Designing a Minibinder for a PilZ Domain

The chemical problem at this site was its mixed surface. A short helix carrying leucines and aromatic residues lay between an arginine-rich loop and a stretch of glycine, proline and aspartate, so a binder had to accommodate oily side chains, charges and exposed backbone together. The target was a PilZ domain-containing protein from Syntrophobacteraceae.

Target sequence: MSKIKKIPVGADGEALVHCDACGRTKKISGVHETYAGKSVRVKCSCGAVFQVLFERRRYYRKDVNLPGTYARVEVPGWEREMFVEDLSLGGLSFRTVEPHSLRDGDIVKVRFRLNDTHGTWIHKSVVVRSVRDRTVGAEFVNDGPPDRALGFYLLA

Starting minibinder, 93 residues: GIQELKNELSDAYDELFRFFYRIVRRLNRRIRRLERRGGRRRRIRRRIRRLRRIIQEVKETFLEFHEPYEEAFEILDELLDIENGRLSRRRRQ

The two are predicted to dock like this:
Amino acid sequence: MSKIKKIPVGADGEALVHCDACGRTKKISGVHETYAGKSVRVKCSCGAVFQVLFERRRYYRKDVNLPGTYARVEVPGWEREMFVEDLSLGGLSFRTVEPHSLRDGDIVKVRFRLNDTHGTWIHKSVVVRSVRDRTVGAEFVNDGPPDRALGFYLLA
Amino acid sequence: GIQELKNELSDAYDELFRFFYRIVRRLNRRIRRLERRGGRRRRIRRRIRRLRRIIQEVKETFLEFHEPYEEAFEILDELLDIENGRLSRRRRQ
């Protein structure tokens, strides 16, 4: 009976696997397409073998309809309109007003205003993860602490 | 490493959020039950207002936990900057 080691997968599709026998850490890329939801056998260079289950984080989603803009990182002054349709601590889904050329893996900056008491602006960089016509699913680039206002907003 | 500690801190924040989310969800469910029974009755409306006030207090309490987490992230970012400063100096030369 082997113990399965649960390893979280980052937004970039990378995971860090720690070997309990030798203490080494190995970075594995491209995990979310190939191994998501599957138990796999990992062999360390020290000879240890153990079972690993890669897990995606699950976030509660809030259905919203918030106006905002998005822009490609390389053209920050050229913003286009969109509406945020769902929102979580890990990401969002938005619908563009006009046709777009966004593809999986693209990085865009988004700006949108919460309909909270203060009209709080959220400014985030996101990685595009799905495209379905004008509906774009994206994950936040994890580059700092969670937004205070976003956490409070999502509790409602 | 330092990055691993940041990941662990992020997981702890997510768990705390989920805990508060469950509390708010239970209170909202109770409000909906009361509304079905007779949301126009004065006594029931008073109890609903009390539950909504409690929900607001719960959300504000969650917000009080945010500052310690933010401070911890800042400390870890400072440590990463120290590490990256060494690497950046090497690359720039």

All structures and binding effects here came from computation rather than measurement. A script chose the edits, and each variant was built on and compared with the running best, initially the starting design. Residues belong to the binder unless identified as the target's.

S10E+Y13Q+F17H was, as I read the prediction, a loss for binding. On the binder's first helix, Ser10 had grazed target Arg57, Tyr13 had rested on target Pro146, and Phe17 had packed against the target's Tyr60, Leu89, Leu154 and Leu155. The variant could not be placed reliably, perhaps because polar replacements suited those nonpolar partners poorly.

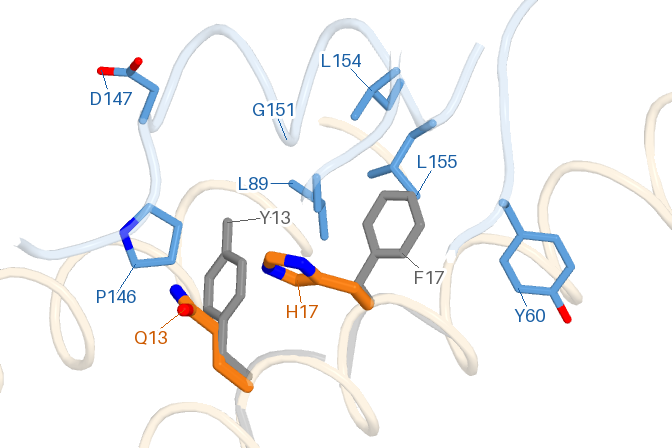
F17H and Y13Q overlaid on the earlier pose near target Pro146, Leu154 and Leu155, with old side chains gray, new ones orange and target residues blue. The close-ups each come from a single predicted structure, whose polar contacts are dashed; a bond that most other predictions lack is treated as absent in the text.

For D14L+R25Q, the computed verdict was stabilizing. Asp14 had formed a salt bridge with target Arg57, whereas Leu14 packed on target Arg58 and Tyr59, and Asp11 gained a salt bridge to that Arg58. Gln25 only brushed the target, which Arg25 had not steadily touched. An arginine's hydrocarbon stem can support a leucine, which may explain the gain. This became the running best.

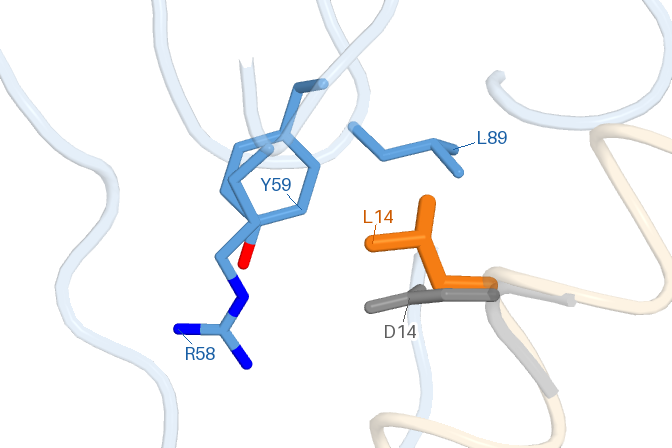
D14L beside target Arg58, Tyr59 and Leu89.

After Y13L+F20P+H66Y, the modelled interface was far less stable, with no trustworthy pose. Tyr13 had packed on target Pro146, while His66, on the second helix, had hydrogen-bonded to that proline's backbone and leaned on target Arg148. Phe20 had hardly touched the target, but a proline there could have disrupted the first helix.

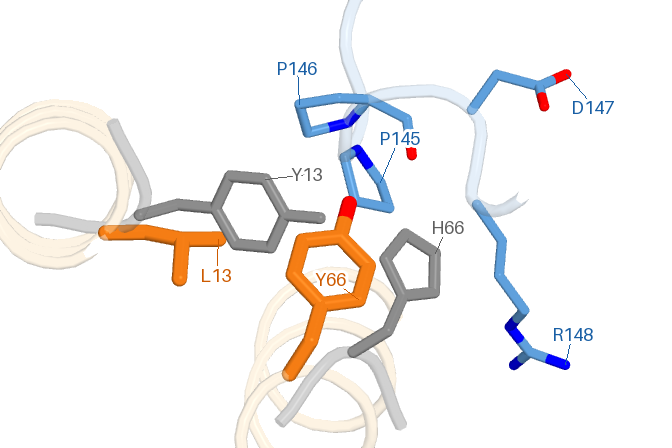
H66Y and Y13L overlaid on the earlier pose near target Pro146 and Arg148.

With F17K+K59I, contact was expected to weaken sharply. Phe17 had sat among target leucines, and Lys59 had lain across target Phe152 and Leu155. No dependable pose emerged, and the cost of burying a charge at 17 was one likely reason.

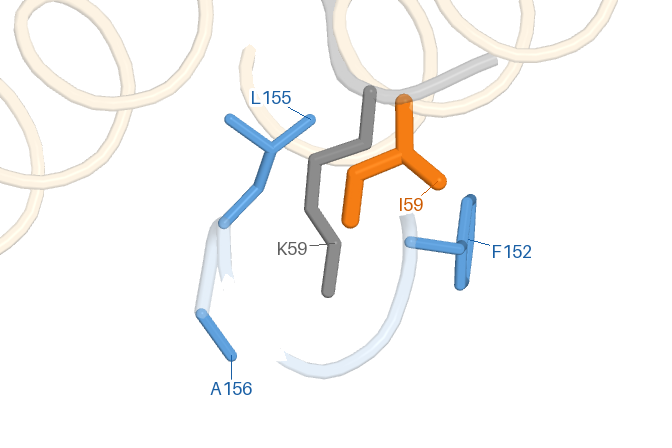
K59I overlaid on the earlier pose near target Phe152, Leu155 and Ala156.

With Y21F+F73K, predicted binding went far down, and the pose became uncertain. Tyr21 had packed on target Tyr60 and Leu155, and Phe73 on target Gly144 and Pro145. Trading the latter ring for a charge seemed a harsher change than removing a hydroxyl, though the effects were not separated.

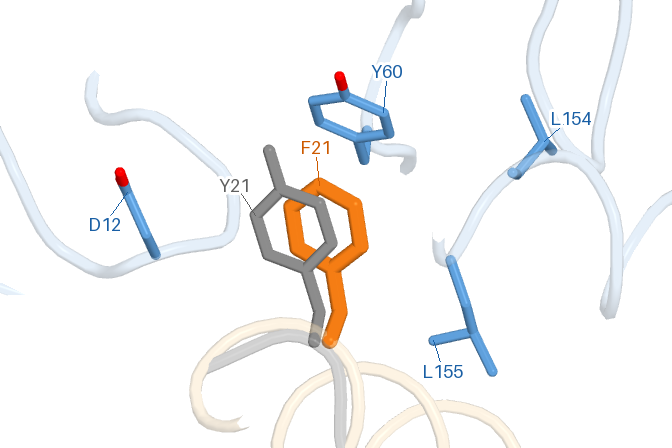
Y21F overlaid on the earlier pose near target Tyr60, Leu154 and Leu155.

I read F62L+E70V as a large predicted loss. On the second helix, Phe62 had covered target Leu155 and Glu70 had reached target Pro145. The variant had no reliable placement, possibly because the shorter side chains could not span those gaps.

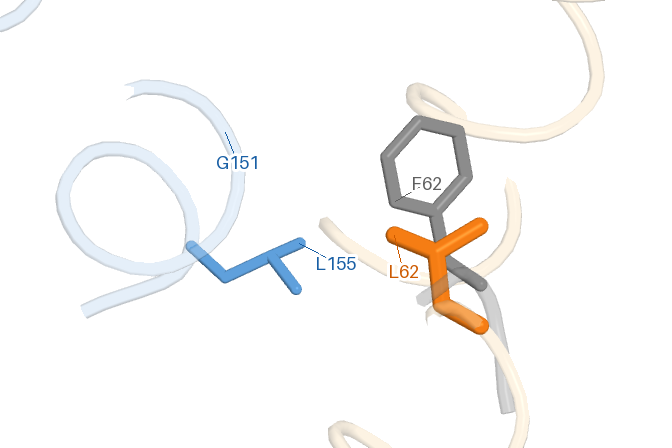
F62L near target Gly151 and Leu155.

The computed verdict on E15D+F17M was strongly destabilizing, again without a credible pose. Glu15 had formed a salt bridge with target Arg56, and aspartate offered less reach. Methionine kept position 17 nonpolar, but may have fitted the target's leucines less well than a rigid ring.

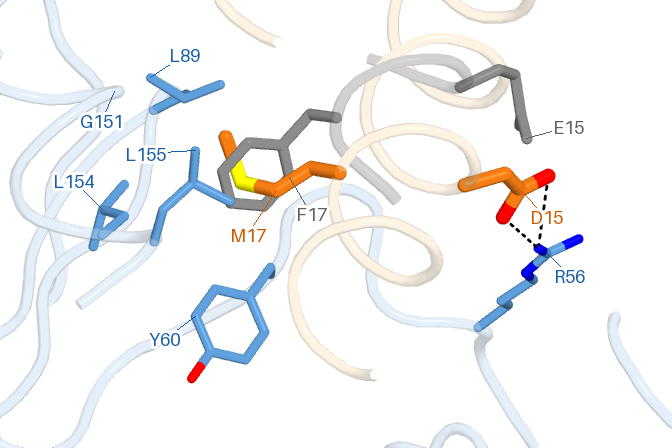
F17M and E15D near target Arg56, Leu89, Leu154 and Leu155.

After R18N+K59R, the modelled interface was far more stable. Arg18 had hydrogen-bonded to the target's loop backbone, but sat close to the like charge of target Arg56. Neutral Asn18 kept the bond to target Arg58's backbone and packed on target Tyr60. Arg59 retained lysine's packing, reached target Ala156 and hydrogen-bonded to the backbone of target Phe152. Less repulsion and the new bond probably outweighed the loss of His66's backbone bond. Both edits were carried forward.

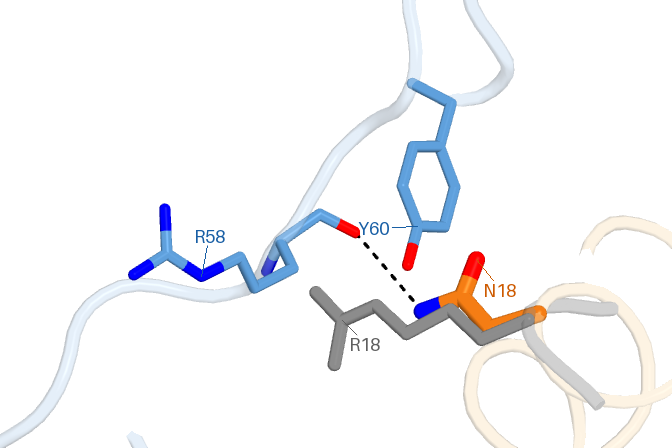
R18N beside target Arg58 and Tyr60.

With A12S+F20Y+I54E, contact was expected to strengthen. Positions 12 and 54 had no steady target contact before or after, and Tyr20 touched target Leu155 less than Phe20 had, so the edited residues' contacts did not explain the gain. Elsewhere, Tyr21 reached target Leu154, Arg22 packed on target Tyr60, and Asn28 hydrogen-bonded to the backbone of target Ala156. This became the running best.

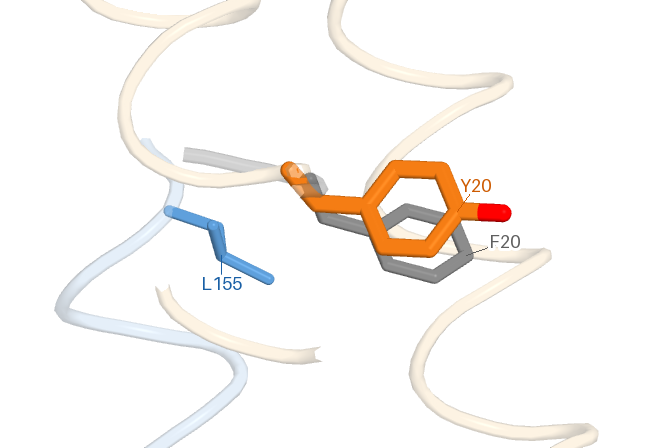
F20Y beside target Leu155.

With H66L+F73S, predicted binding went down. Leu66 kept histidine's contact with target Arg148 and added target Pro146. Ser73 still touched target Pro145, but replaced ring packing on target Gly144 with a backbone hydrogen bond. Meanwhile Arg22 lost target Tyr60, and Tyr21 lost target Leu154. The new contacts apparently did not compensate.

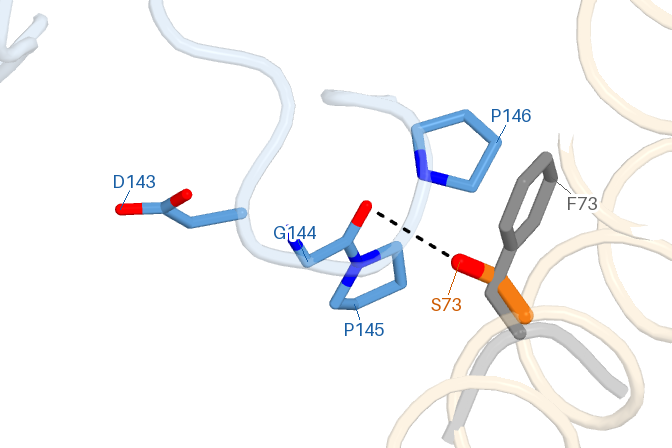
F73S beside target Gly144 and Pro145.

Y21I+F73V was, as I read the prediction, a non-event, and the running best stayed. Ile21 kept tyrosine's partners, the target's Tyr60, Leu154 and Leu155, while Val73 held only target Pro145. Asn18 and Arg22 lost target Tyr60, but Glu67 gained a salt bridge with target Arg148. Nonpolar character seemed to matter more than a ring at 21 and 73.

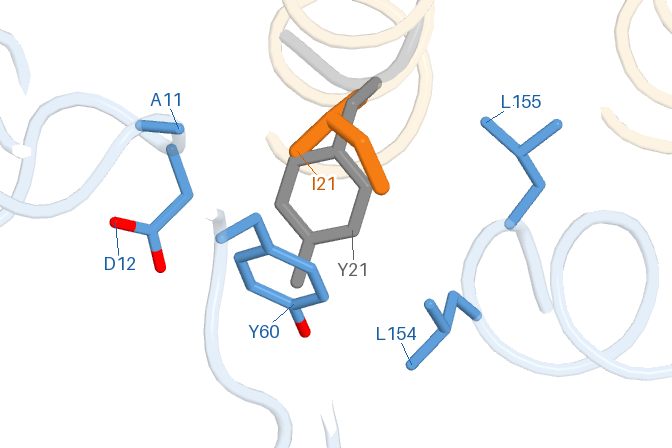
Y21I beside target Tyr60, Leu154 and Leu155.

For Y21D+R22M, the computed verdict was strongly destabilizing. Asp21 lost target Leu154 and put a charge against a nonpolar surface. Met22 gave up arginine's hydrogen bond and packing with target Tyr60, and Asn18's backbone bond also disappeared. Since the preceding variant had tolerated losing Arg22's contacts, aspartate was the likelier cause.

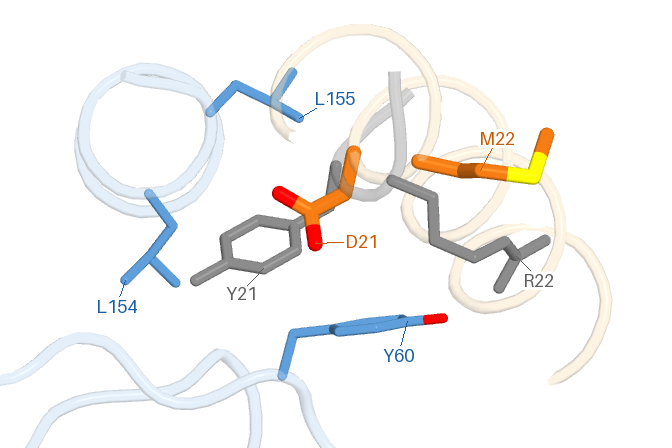
Y21D and R22M near target Tyr60, Leu154 and Leu155.

After E8D+Y21H, the modelled interface was less stable. Position 8 made no steady contact in either form. His21 kept target Tyr60 and Leu155 but lost target Leu154, and Asn18 and Arg22 lost their hydrogen bonds to the target. A smaller, more polar ring probably served this patch less well.

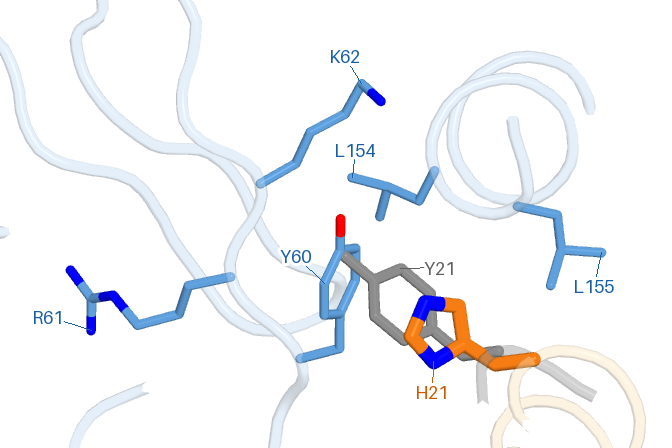
Y21H beside target Tyr60, Leu154 and Leu155.

With H66W+F73R, contact was expected to weaken greatly. Trp66 spread over target residues 145 to 148, where histidine had packed only on the last, yet Arg73 merely skimmed the loop that Phe73 had covered. Tyr13 also lost target Pro146. Tryptophan's bulk may have displaced its neighbors, or arginine may have failed as lysine perhaps had at 73.

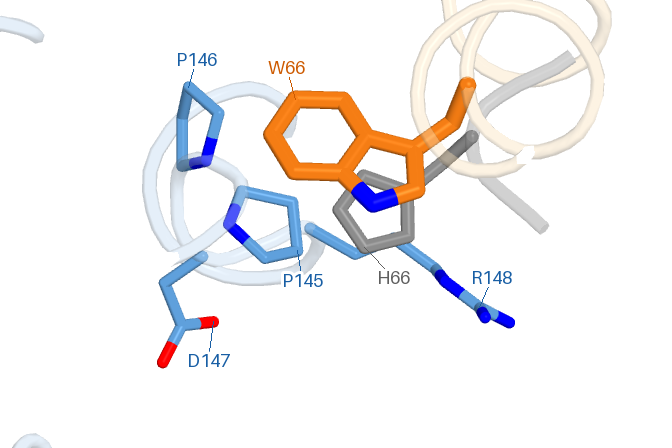
H66W beside target Pro145, Pro146, Asp147 and Arg148.

With L63I+E70R, predicted binding stayed about level. Ile63 packed on target Arg148 and Phe152 as leucine had, while Arg70 touched target Pro145 more lightly than glutamate. Tolerance of the reversal suggested that charge at 70 mattered little. Neither edit was kept.

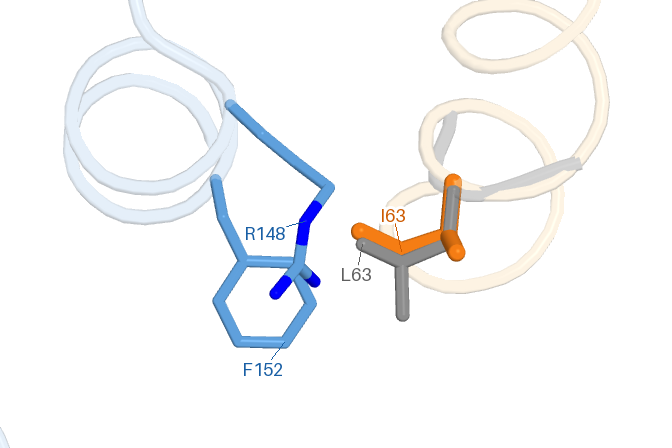
L63I beside target Arg148 and Phe152.

I read Q3G+N28L as making little predicted difference. Gly3 dropped a faint contact with target Asp143, and Leu28 could not make asparagine's hydrogen bond to the backbone of target Ala156. Tyr21 also slipped off target Leu154, so that contact alone was apparently not decisive. The running best was unchanged.

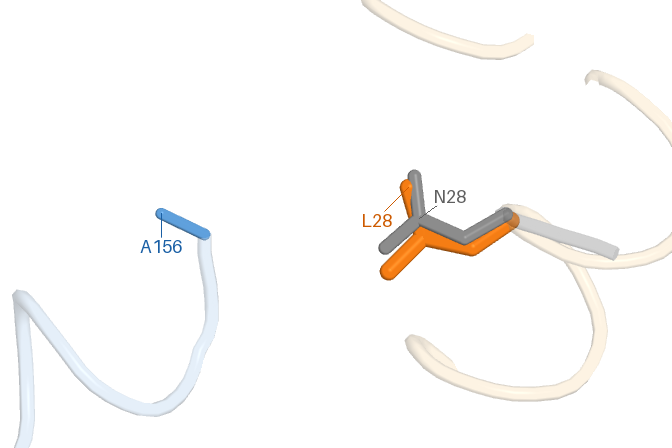
N28L beside target Ala156.

For N18E+R59F, the computed verdict was strongly destabilizing, and no reliable pose remained. Asn18 and Arg59 had hydrogen-bonded to the backbones of target Arg58 and Phe152, respectively. Neither a glutamate nor a phenylalanine side chain normally donates such a bond, which plausibly explained the loss.

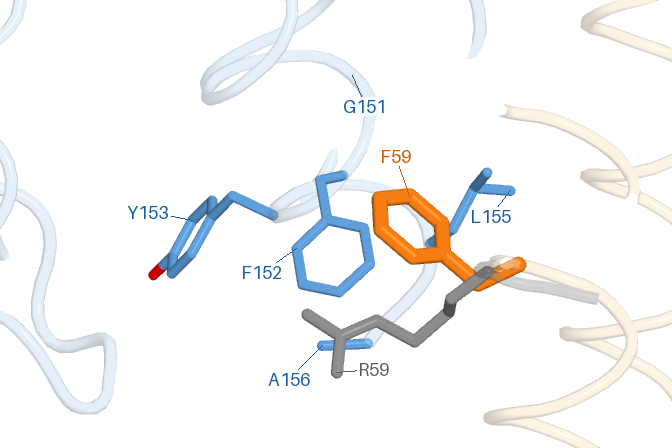
R59F overlaid on the earlier pose near target Phe152, Leu155 and Ala156.

The overall best carried D14L+R25Q, R18N+K59R and A12S+F20Y+I54E. It was predicted to bind far better than the start, with a confidently modelled interface.

Final sequence: GIQELKNELSDSYLELFNFYYRIVQRLNRRIRRLERRGGRRRRIRRRIRRLRREIQEVRETFLEFHEPYEEAFEILDELLDIENGRLSRRRRQ

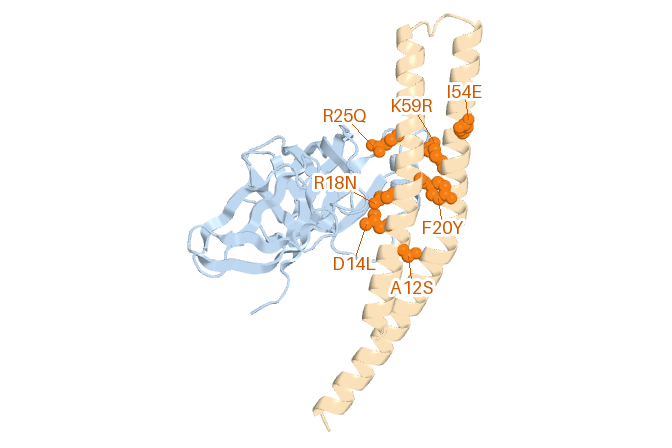
The whole final complex, with the target pale blue, the binder pale orange and side chains that differ from the start shown as orange spheres.

The predictions favored a nonpolar center, with Phe17, tyrosine or isoleucine at 21, Phe62, and leucine or isoleucine at 63 covering the target's helix from Arg148 to Leu155. Along the target's arginine-rich loop, they favored Leu14 for packing, Asp11 for a salt bridge and neutral Asn18 for a backbone hydrogen bond, with Arg59 bonding to the backbone of the target's helix. Tyr13 and a nonpolar residue at 73 covered the target's prolines, and histidine remained the preferred choice at 66. Positions 3, 28 and 70 appeared more forgiving.

Because edits came in groups, individual credit remained an inference. The predictions argued against replacing Phe17, putting aspartate or histidine at 21, placing serine or a positive charge at 73, introducing proline within the first helix, and removing the hydrogen-bond donors at 18 and 59.